# A nanobody against a PemK family transcriptional regulator

Target, a bacterial PemK family transcriptional regulator: MAARVNHGEIWLYRFKAPDKRRPVLVLSRQEAIPLLHTVMVAPVTSTIRDAPSQVVVGIDEGMKGPSAISLDHVQTVERSRLVQYVGALGPAKRREVCRALTIATGCV

Starting nanobody, numbered sequentially rather than by an antibody scheme: QLQLVESGGGLVQAGGSMRLSCAASRNIDFDYMGWHRQAPGKQRELVAKIENGRIYYADSVKGRFTISRDNTKNTVYLQMNSLKVEDTAVYYCAAGDKDEFYLYWGQGTQVTVSS

The predicted pose of the binder on its target:
């Protein structure tokens, strides 16, 4: 049985080509995830740039060390290509993501 | 595909002992191997790790749990002694490839400590 993907989780996303796996944060609201073939995600990168649209994550969120969620690069991906759970955000990091997303999208 | 396979979980009475094992399905140069746990309604937390030869334990398990690693088999162990009801959780093996910045996880094994 395939594990259910949930809002606020970090999963490995499997690219079509090259065959590469990268962690992404699941942004889609929980209610939409089972209804759609795709989900909105933000990539996690090992490059931290101290941008207001990045959120730093680490061991508590499933990374080996400091990494950043980049809200400037939100994309929609096939839900079926989220292949392995990596971790999840706690409440404080979820609030940071909401603030960073407001900045990334130009909302006040 | 790399898989981490945990074994050894189950039901145990408080004060008892249990040993968890986790084997990697491929021979990869891991610079991180460890155990995390998640109790119902709580966030997953680090229990113990070996990272570049350095051992760390969470305060809640120091003196009761021992982590060890067999590099020839890419296997990590968690010896759990003096178990308490609050140790009840799903225990996950984690491993980090030296060339990646995220952790691989096993599917988890349930440990239930009854009073």

All structures and binding outcomes here are computed predictions, not measurements.

## Step 1: Asp97→Thr and Phe101→Pro

The first variant assessed carries Asp97→Thr and Phe101→Pro in the nanobody's CDR3, and its predicted binding is weaker than that of the starting design. Originally, both residues make backbone hydrogen bonds with target Lys64, and the Phe101 ring lies against target Pro23, Val44, Thr45, Ser46, Met63 and Ser67. The variant cannot be placed reliably on the target. Losing the ring is a plausible cause, but the two effects are not separated. The starting sequence remains the working design.

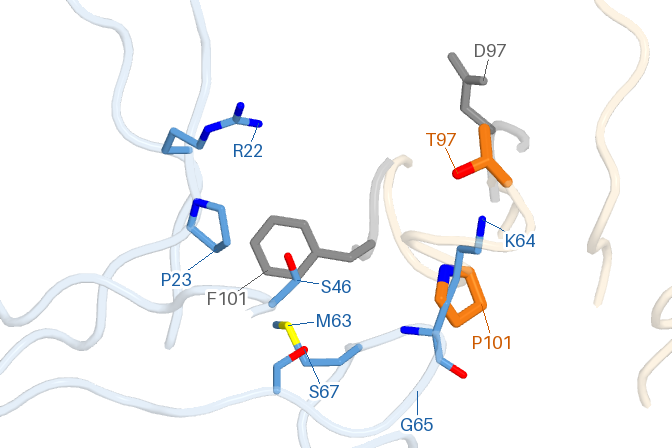
Phe101→Pro and Asp97→Thr laid onto the earlier pose, with old side chains gray, new ones orange and target residues, including Pro23, Met63 and Lys64, blue. Here and below, any dashes link polar atoms that lie close in one sampled model; some don't hold up in repeat predictions, and the text doesn't count them.

## Step 2: Phe30→Ile

With Phe30→Ile adopted, the target is predicted to be held more tightly. Neither side chain at this CDR1 position keeps a contact with the target. Elsewhere, binder His36 comes to rest against target Ile59, while binder Arg44 leaves target Tyr85 and binder Trp105 loses its backbone hydrogen bond to target Gln84. The effect seems indirect, perhaps a change in how the nanobody sits. Ile30 joins the working design.

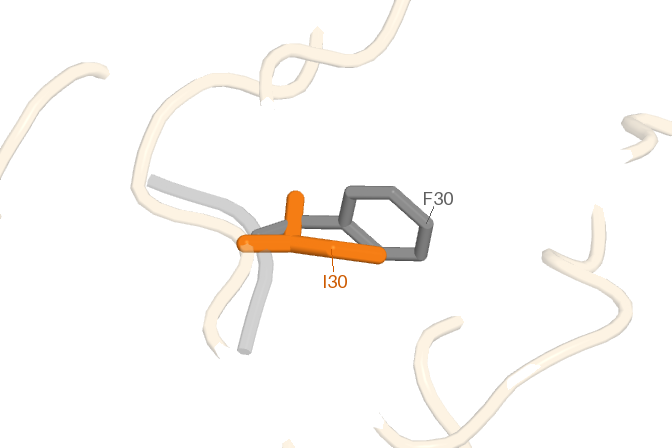
Phe30→Ile, with no target residue near enough to draw.

## Step 3: Asp29→Asn and Phe101→Pro

For the variant with Asp29→Asn and Phe101→Pro, computed affinity declines sharply. Asp29 in CDR1 has no lasting target contact, whereas Phe101 covers the patch around target Pro23 and Val44. No dependable bound structure emerges. The old contacts cast suspicion on the proline, although this pair cannot establish that. Neither substitution is kept.

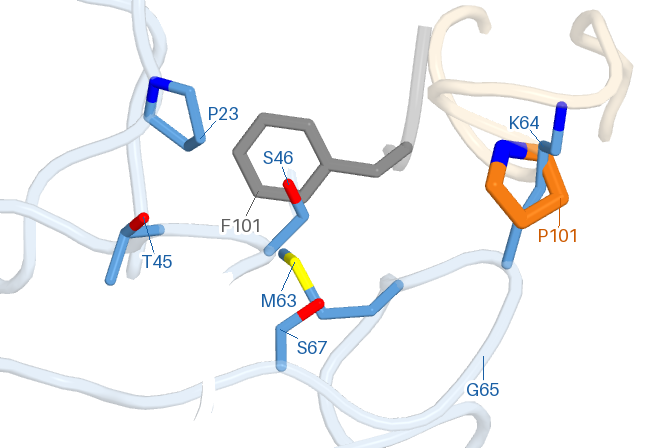
Phe101→Pro superimposed on the earlier pose, near target Pro23, Thr45, Ser46 and Met63.

## Step 4: Phe101→Pro

Following Phe101→Pro alone, the target is expected to be bound far worse than by the working design. The binding geometry is again uncertain, and this time the proline is sufficient to cause the loss. Its small ring probably cannot fill the space that phenylalanine occupies between target Pro23, Val44 and Met63, and it also restricts the loop's backbone. Phe101 stays.

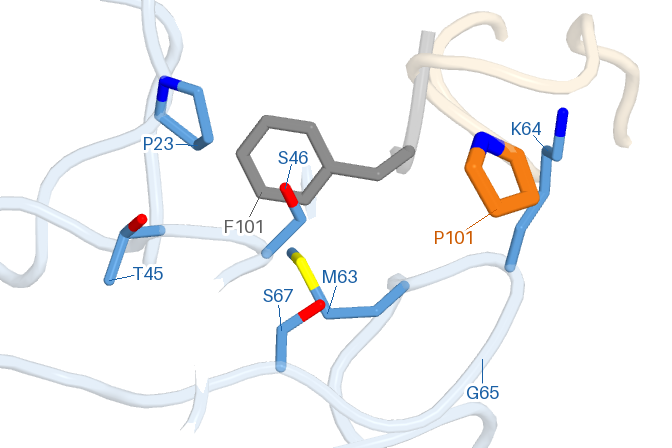
Phe101→Pro overlaid on the earlier pose, beside target Pro23, Met63, Lys64 and Ser67.

## Step 5: Ile28→Val

If Ile28→Val is made in this binder, predicted binding goes up. The substitution shortens a branched hydrophobic side chain in CDR1 by one carbon. Neither residue engages the target consistently, so the contacts do not explain the gain. Val28 is carried forward with Ile30.

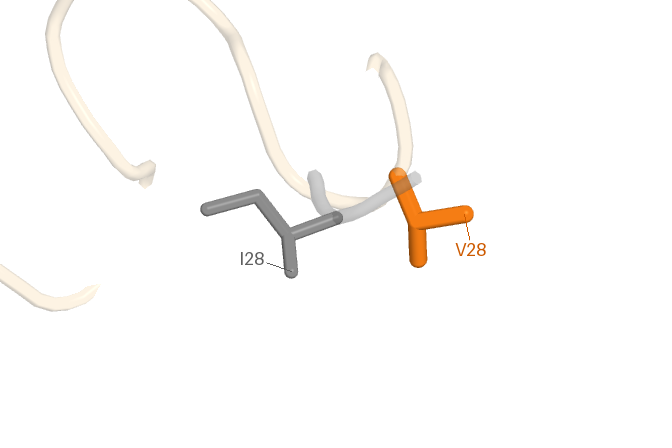
Ile28→Val, with no target residue within drawing range.

## Step 6: Tyr102→Val

The predicted effect of Tyr102→Val is that binding gets much weaker. Tyr102 in CDR3 rests on target Leu12, Pro23 and Met63, a nonpolar group well suited to a broad aromatic ring. The valine variant has no trustworthy placement, and its short side chain probably cannot span that surface despite being hydrophobic. Tyr102 is retained.

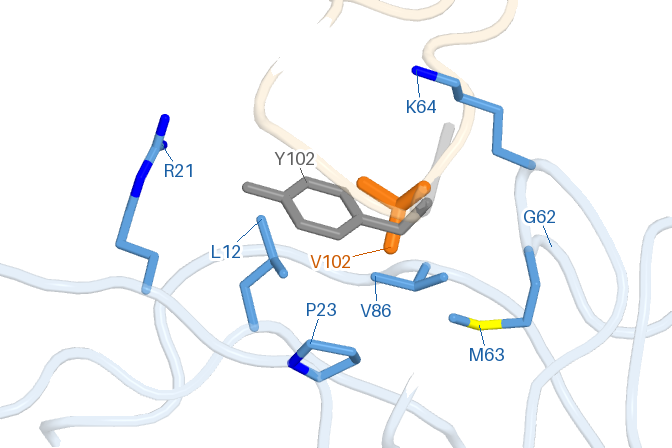
Tyr102→Val among target Leu12, Pro23, Met63 and Val86.

## Step 7: Leu103→Arg and Tyr104→Trp

Assessed here is the variant with Leu103→Arg and Tyr104→Trp, and its modelled binding is far weaker than that of the working design. In CDR3, Leu103 lies along target Gly62, Met63 and Lys64, with a hydrogen bond between its backbone and that of Gly62. Tyr104 leans on target Gln84. The variant's contacts cannot be assigned with confidence. Arginine could bring positive charge too close to Lys64, or tryptophan could be too bulky. Both are discarded.

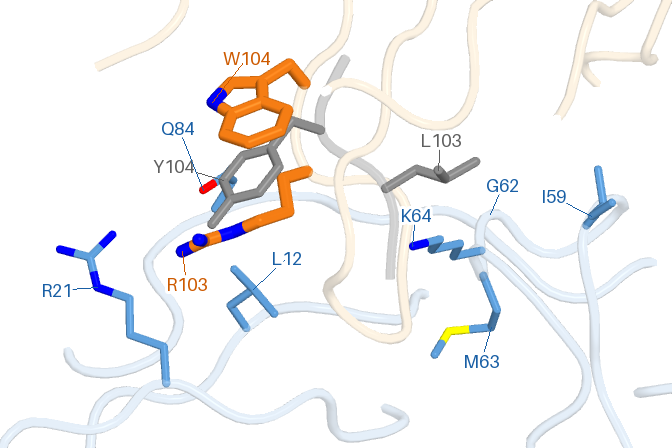
Leu103→Arg and Tyr104→Trp, with target Gly62, Met63, Lys64 and Gln84.

## Step 8: Lys98→Ile and Tyr102→Glu

Should Lys98→Ile and Tyr102→Glu be adopted, the target is predicted to be held much more weakly. Binder Lys98 only grazes target Lys64, while Tyr102 covers target Leu12, Pro23 and Met63. The variant finds no convincing position. Burying a carboxylate against that nonpolar surface would probably be costly, though a contribution from Ile98 cannot be excluded. The working design is unchanged.

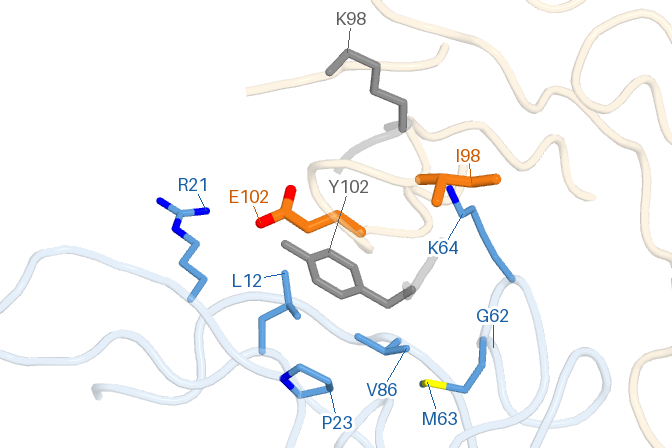
Tyr102→Glu and Lys98→Ile placed on the earlier pose, near target Leu12, Pro23, Met63 and Lys64.

## Step 9: Phe101→Tyr

For the Phe101→Tyr variant, predicted affinity holds about steady. The ring still meets target Pro23, Val44, Thr45 and Ser46, and the backbone hydrogen bond with target Lys64 persists. Tyrosine adds a hydrogen bond to the backbone of Val44 but gives up packing against target Met63 and Ser67. The gain and loss may roughly cancel. The working design keeps Phe101.

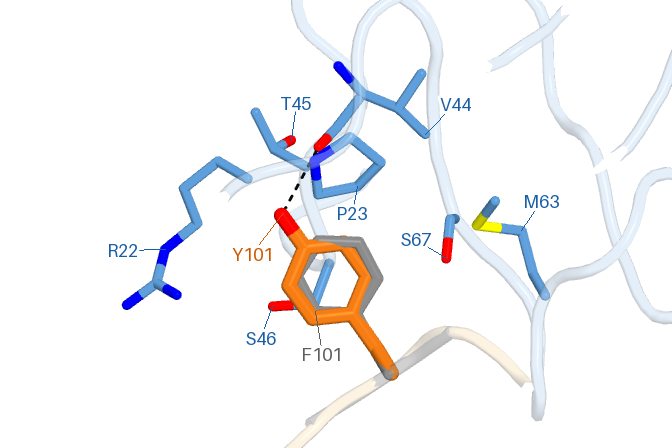
Phe101→Tyr against target Pro23, Val44, Thr45 and Ser46.

## Step 10: Phe101→Pro

Following Phe101→Pro, now in the presence of Val28, the target is predicted to be bound far worse than by the working design. As in step 4, the ring that reaches target Pro23 and Val44 through Ser46 is removed, and no reliable complex results. The change in CDR1 evidently does not compensate, and the proline is dropped.

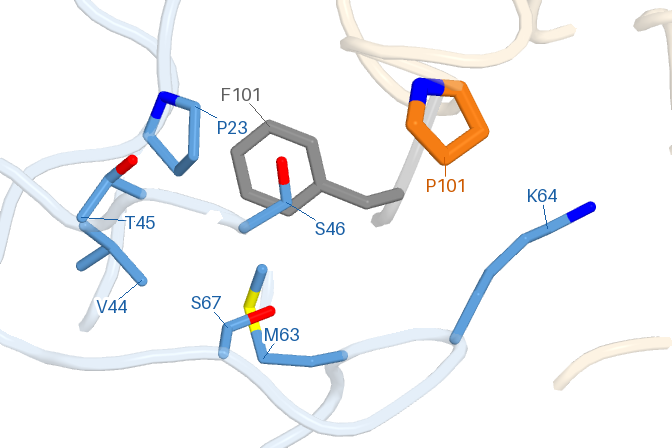
Phe101→Pro beside target Pro23, Val44, Ser46 and Met63.

## Step 11: Tyr102→Phe

If Tyr102→Phe is made, computed binding goes down. Phenylalanine touches the same target residues as tyrosine, namely Leu12, Pro23 and Met63, and the loss is milder than with valine. This suggests that the ring does much of the work and that the hydroxyl adds something the contacts do not reveal. Tyr102 stays.

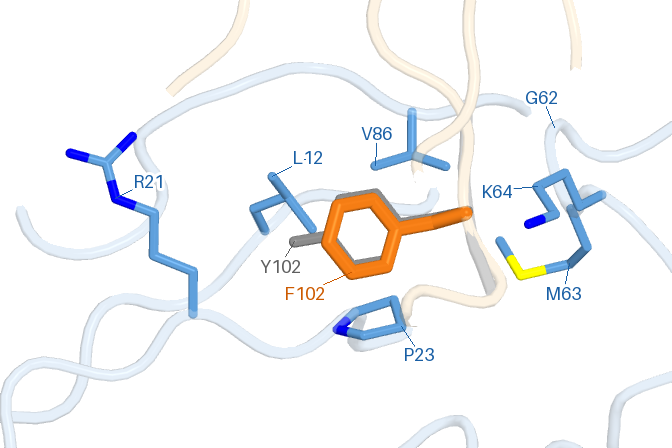
Tyr102→Phe next to target Leu12, Arg21, Pro23 and Met63.

## Step 12: Tyr32→Ala and Asp97→Leu

The expected effect of Tyr32→Ala with Asp97→Leu is that binding gets weaker. Tyr32 in CDR1 sits against target Ile59 and Lys64, and alanine maintains neither contact. Leu97 preserves the hydrogen bond to Lys64, which runs through the backbone and needs no aspartate side chain. The lost aromatic packing is the more visible explanation, but it is not tested alone. The pair is set aside.

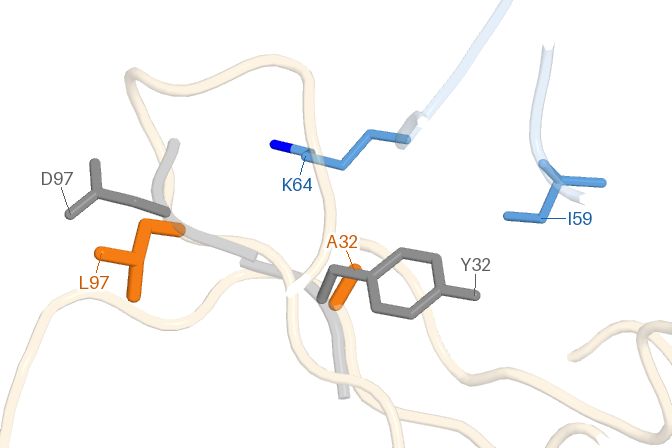
Tyr32→Ala and Asp97→Leu, with target Ile59 and Lys64.

## Step 13: Glu51→Tyr and Asp97→Leu

This step assesses Glu51→Tyr together with Asp97→Leu, and predicted binding is far stronger than that of the working design. Glu51 in CDR2 has no persistent target contact, whereas Tyr51 packs against target Lys64, whose long aliphatic stem can suit an aromatic ring. Leu97 retains the backbone hydrogen bond to that lysine, and framework Gln43 gains a hydrogen bond to the backbone of target Ala88.

Fuller packing around Lys64 may account for the improvement. Leu97 has now appeared in both a losing and a winning pair, and neither it nor Tyr51 can be credited separately. Both enter the working design.

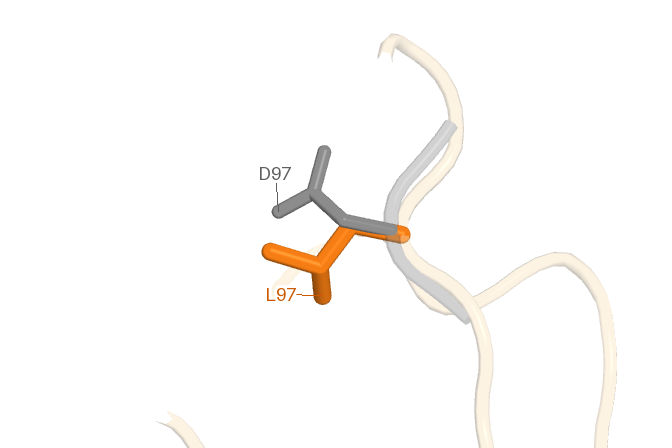
Asp97→Leu, with no target residue close enough to appear.

## Step 14: Lys98→Trp and Tyr102→Phe

Should Lys98→Trp and Tyr102→Phe be adopted, the target is expected to be held more weakly. Trp98, like the lysine it replaces, only brushes target Lys64, so its bulk adds little interface. Phe102 keeps the contacts with target Leu12, Pro23 and Met63. The result agrees with step 11, where removing the hydroxyl alone is unfavorable. Neither substitution is carried forward.

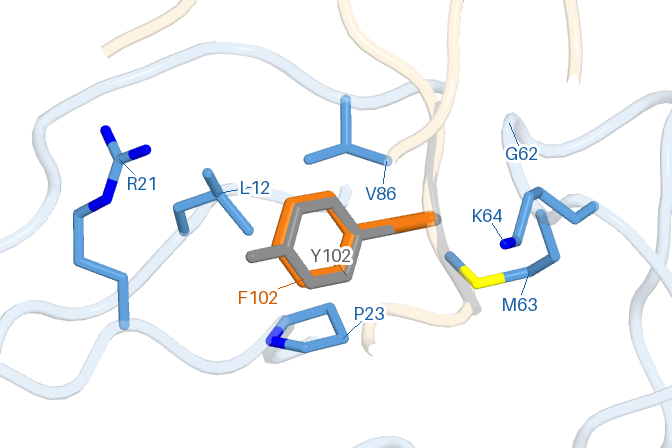
Tyr102→Phe with target Leu12, Pro23, Met63 and Lys64.

## Step 15: Tyr51→Arg and Tyr104→Asn

For the variant with Tyr51→Arg and Tyr104→Asn, modelled affinity improves. Arg51 still lies against target Lys64 and adds a hydrogen bond to its backbone, although this brings two positive charges close together. Asn104 replaces tyrosine's packing against target Gln84 with a hydrogen bond, a natural pairing for two amides. The new bonds may outweigh the repulsion, but each substitution's share is unknown. Both are kept.

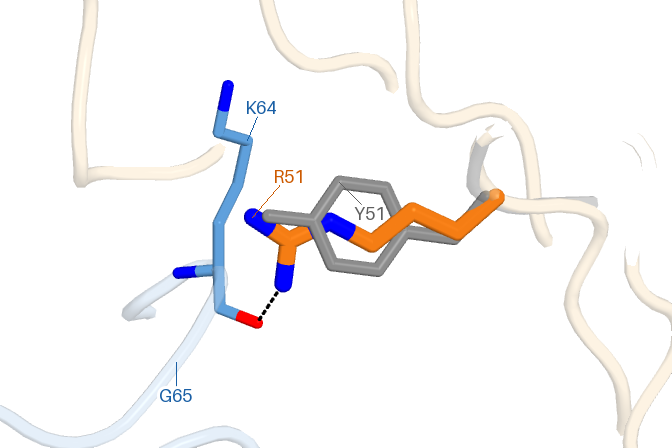
Tyr51→Arg beside target Lys64 and Gly65.

## Step 16: Phe101→Pro and Asn104→Tyr

Following Phe101→Pro and Asn104→Tyr, the target is predicted to be bound far worse than by the working design. Pro101 keeps the backbone hydrogen bond with target Lys64 but packs only against target Met63. Tyr104 returns to leaning on target Gln84 without the hydrogen bond.

Elsewhere, binder Tyr102 gains contact with target Val86 as binder Trp105 loses its packing there. Binder Leu103 leaves Met63, and binder Gln43 loses a hydrogen bond to target Glu61. Read alongside steps 4 and 10, this suggests that the backbone bond at position 101 is not enough without the aromatic ring. Both substitutions are rejected.

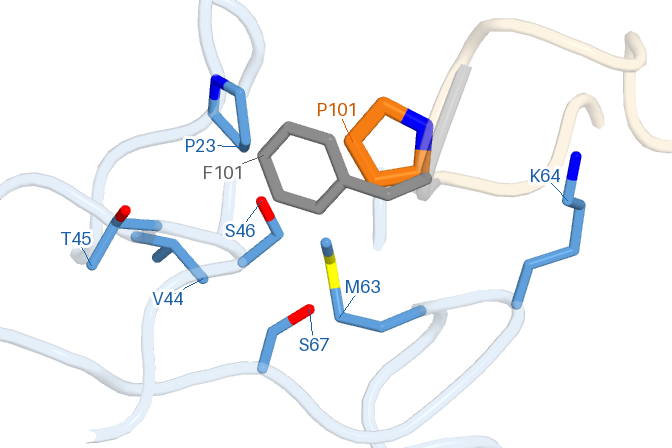
Phe101→Pro facing target Pro23, Val44, Met63 and Lys64.

## Step 17: Glu100→Gln

If Glu100→Gln is made, predicted binding stays about where it is. Either residue at this CDR3 position hydrogen bonds to target Lys64 through the backbone, which may be why removing the charge matters little. The hydrogen bond from binder Gln43 to target Glu61 disappears at no evident cost. Glu100 is retained.

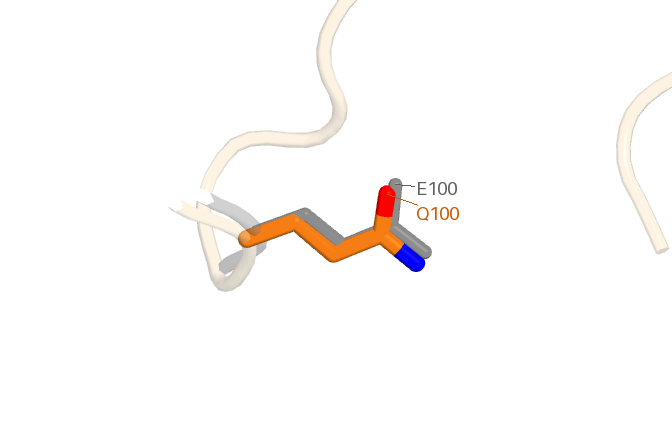
Glu100→Gln, with no target residue near enough to show.

## The final design

The best design is the one from step 15, with a confidently modelled interface and far stronger predicted binding than the start. Its net substitutions are Ile28→Val, Phe30→Ile, Glu51→Arg, Asp97→Leu and Tyr104→Asn.

Final nanobody: QLQLVESGGGLVQAGGSMRLSCAASRNVDIDYMGWHRQAPGKQRELVAKIRNGRIYYADSVKGRFTISRDNTKNTVYLQMNSLKVEDTAVYYCAAGLKDEFYLNWGQGTQVTVSS

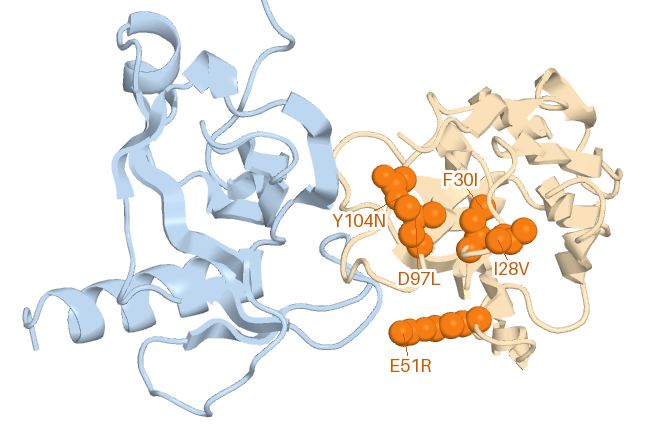
The whole final complex, with the target pale blue, the binder pale orange and side chains that differ from the start as orange spheres.

## What this target wants from a binder

The predictions favor two adjacent aromatic residues in CDR3. Binder position 101 takes phenylalanine or tyrosine against target Pro23 and Val44 through Ser46. Position 102 does best with tyrosine over target Leu12, Pro23 and Met63. Beside them, binder Leu103 follows target Gly62 through Lys64, and framework Trp105 meets target Val86.

They also favor surrounding target Lys64, with a salt bridge from binder Asp31, packing from binder Tyr32 and Arg51, and backbone hydrogen bonds from binder positions 97, 100 and 101. Arg51, Leu97 and Asn104, the partner of target Gln84, are supported only as members of pairs. The smaller hydrophobic residues Val28 and Ile30 each help without steady contact with the target.

The clearest things to avoid, on these predictions, are proline at binder position 101 and loss of the ring at 102, where even phenylalanine falls short of tyrosine. Ala32, Glu102 and the combination of Arg103 with Trp104 also appear unfavorable, though only in paired substitutions.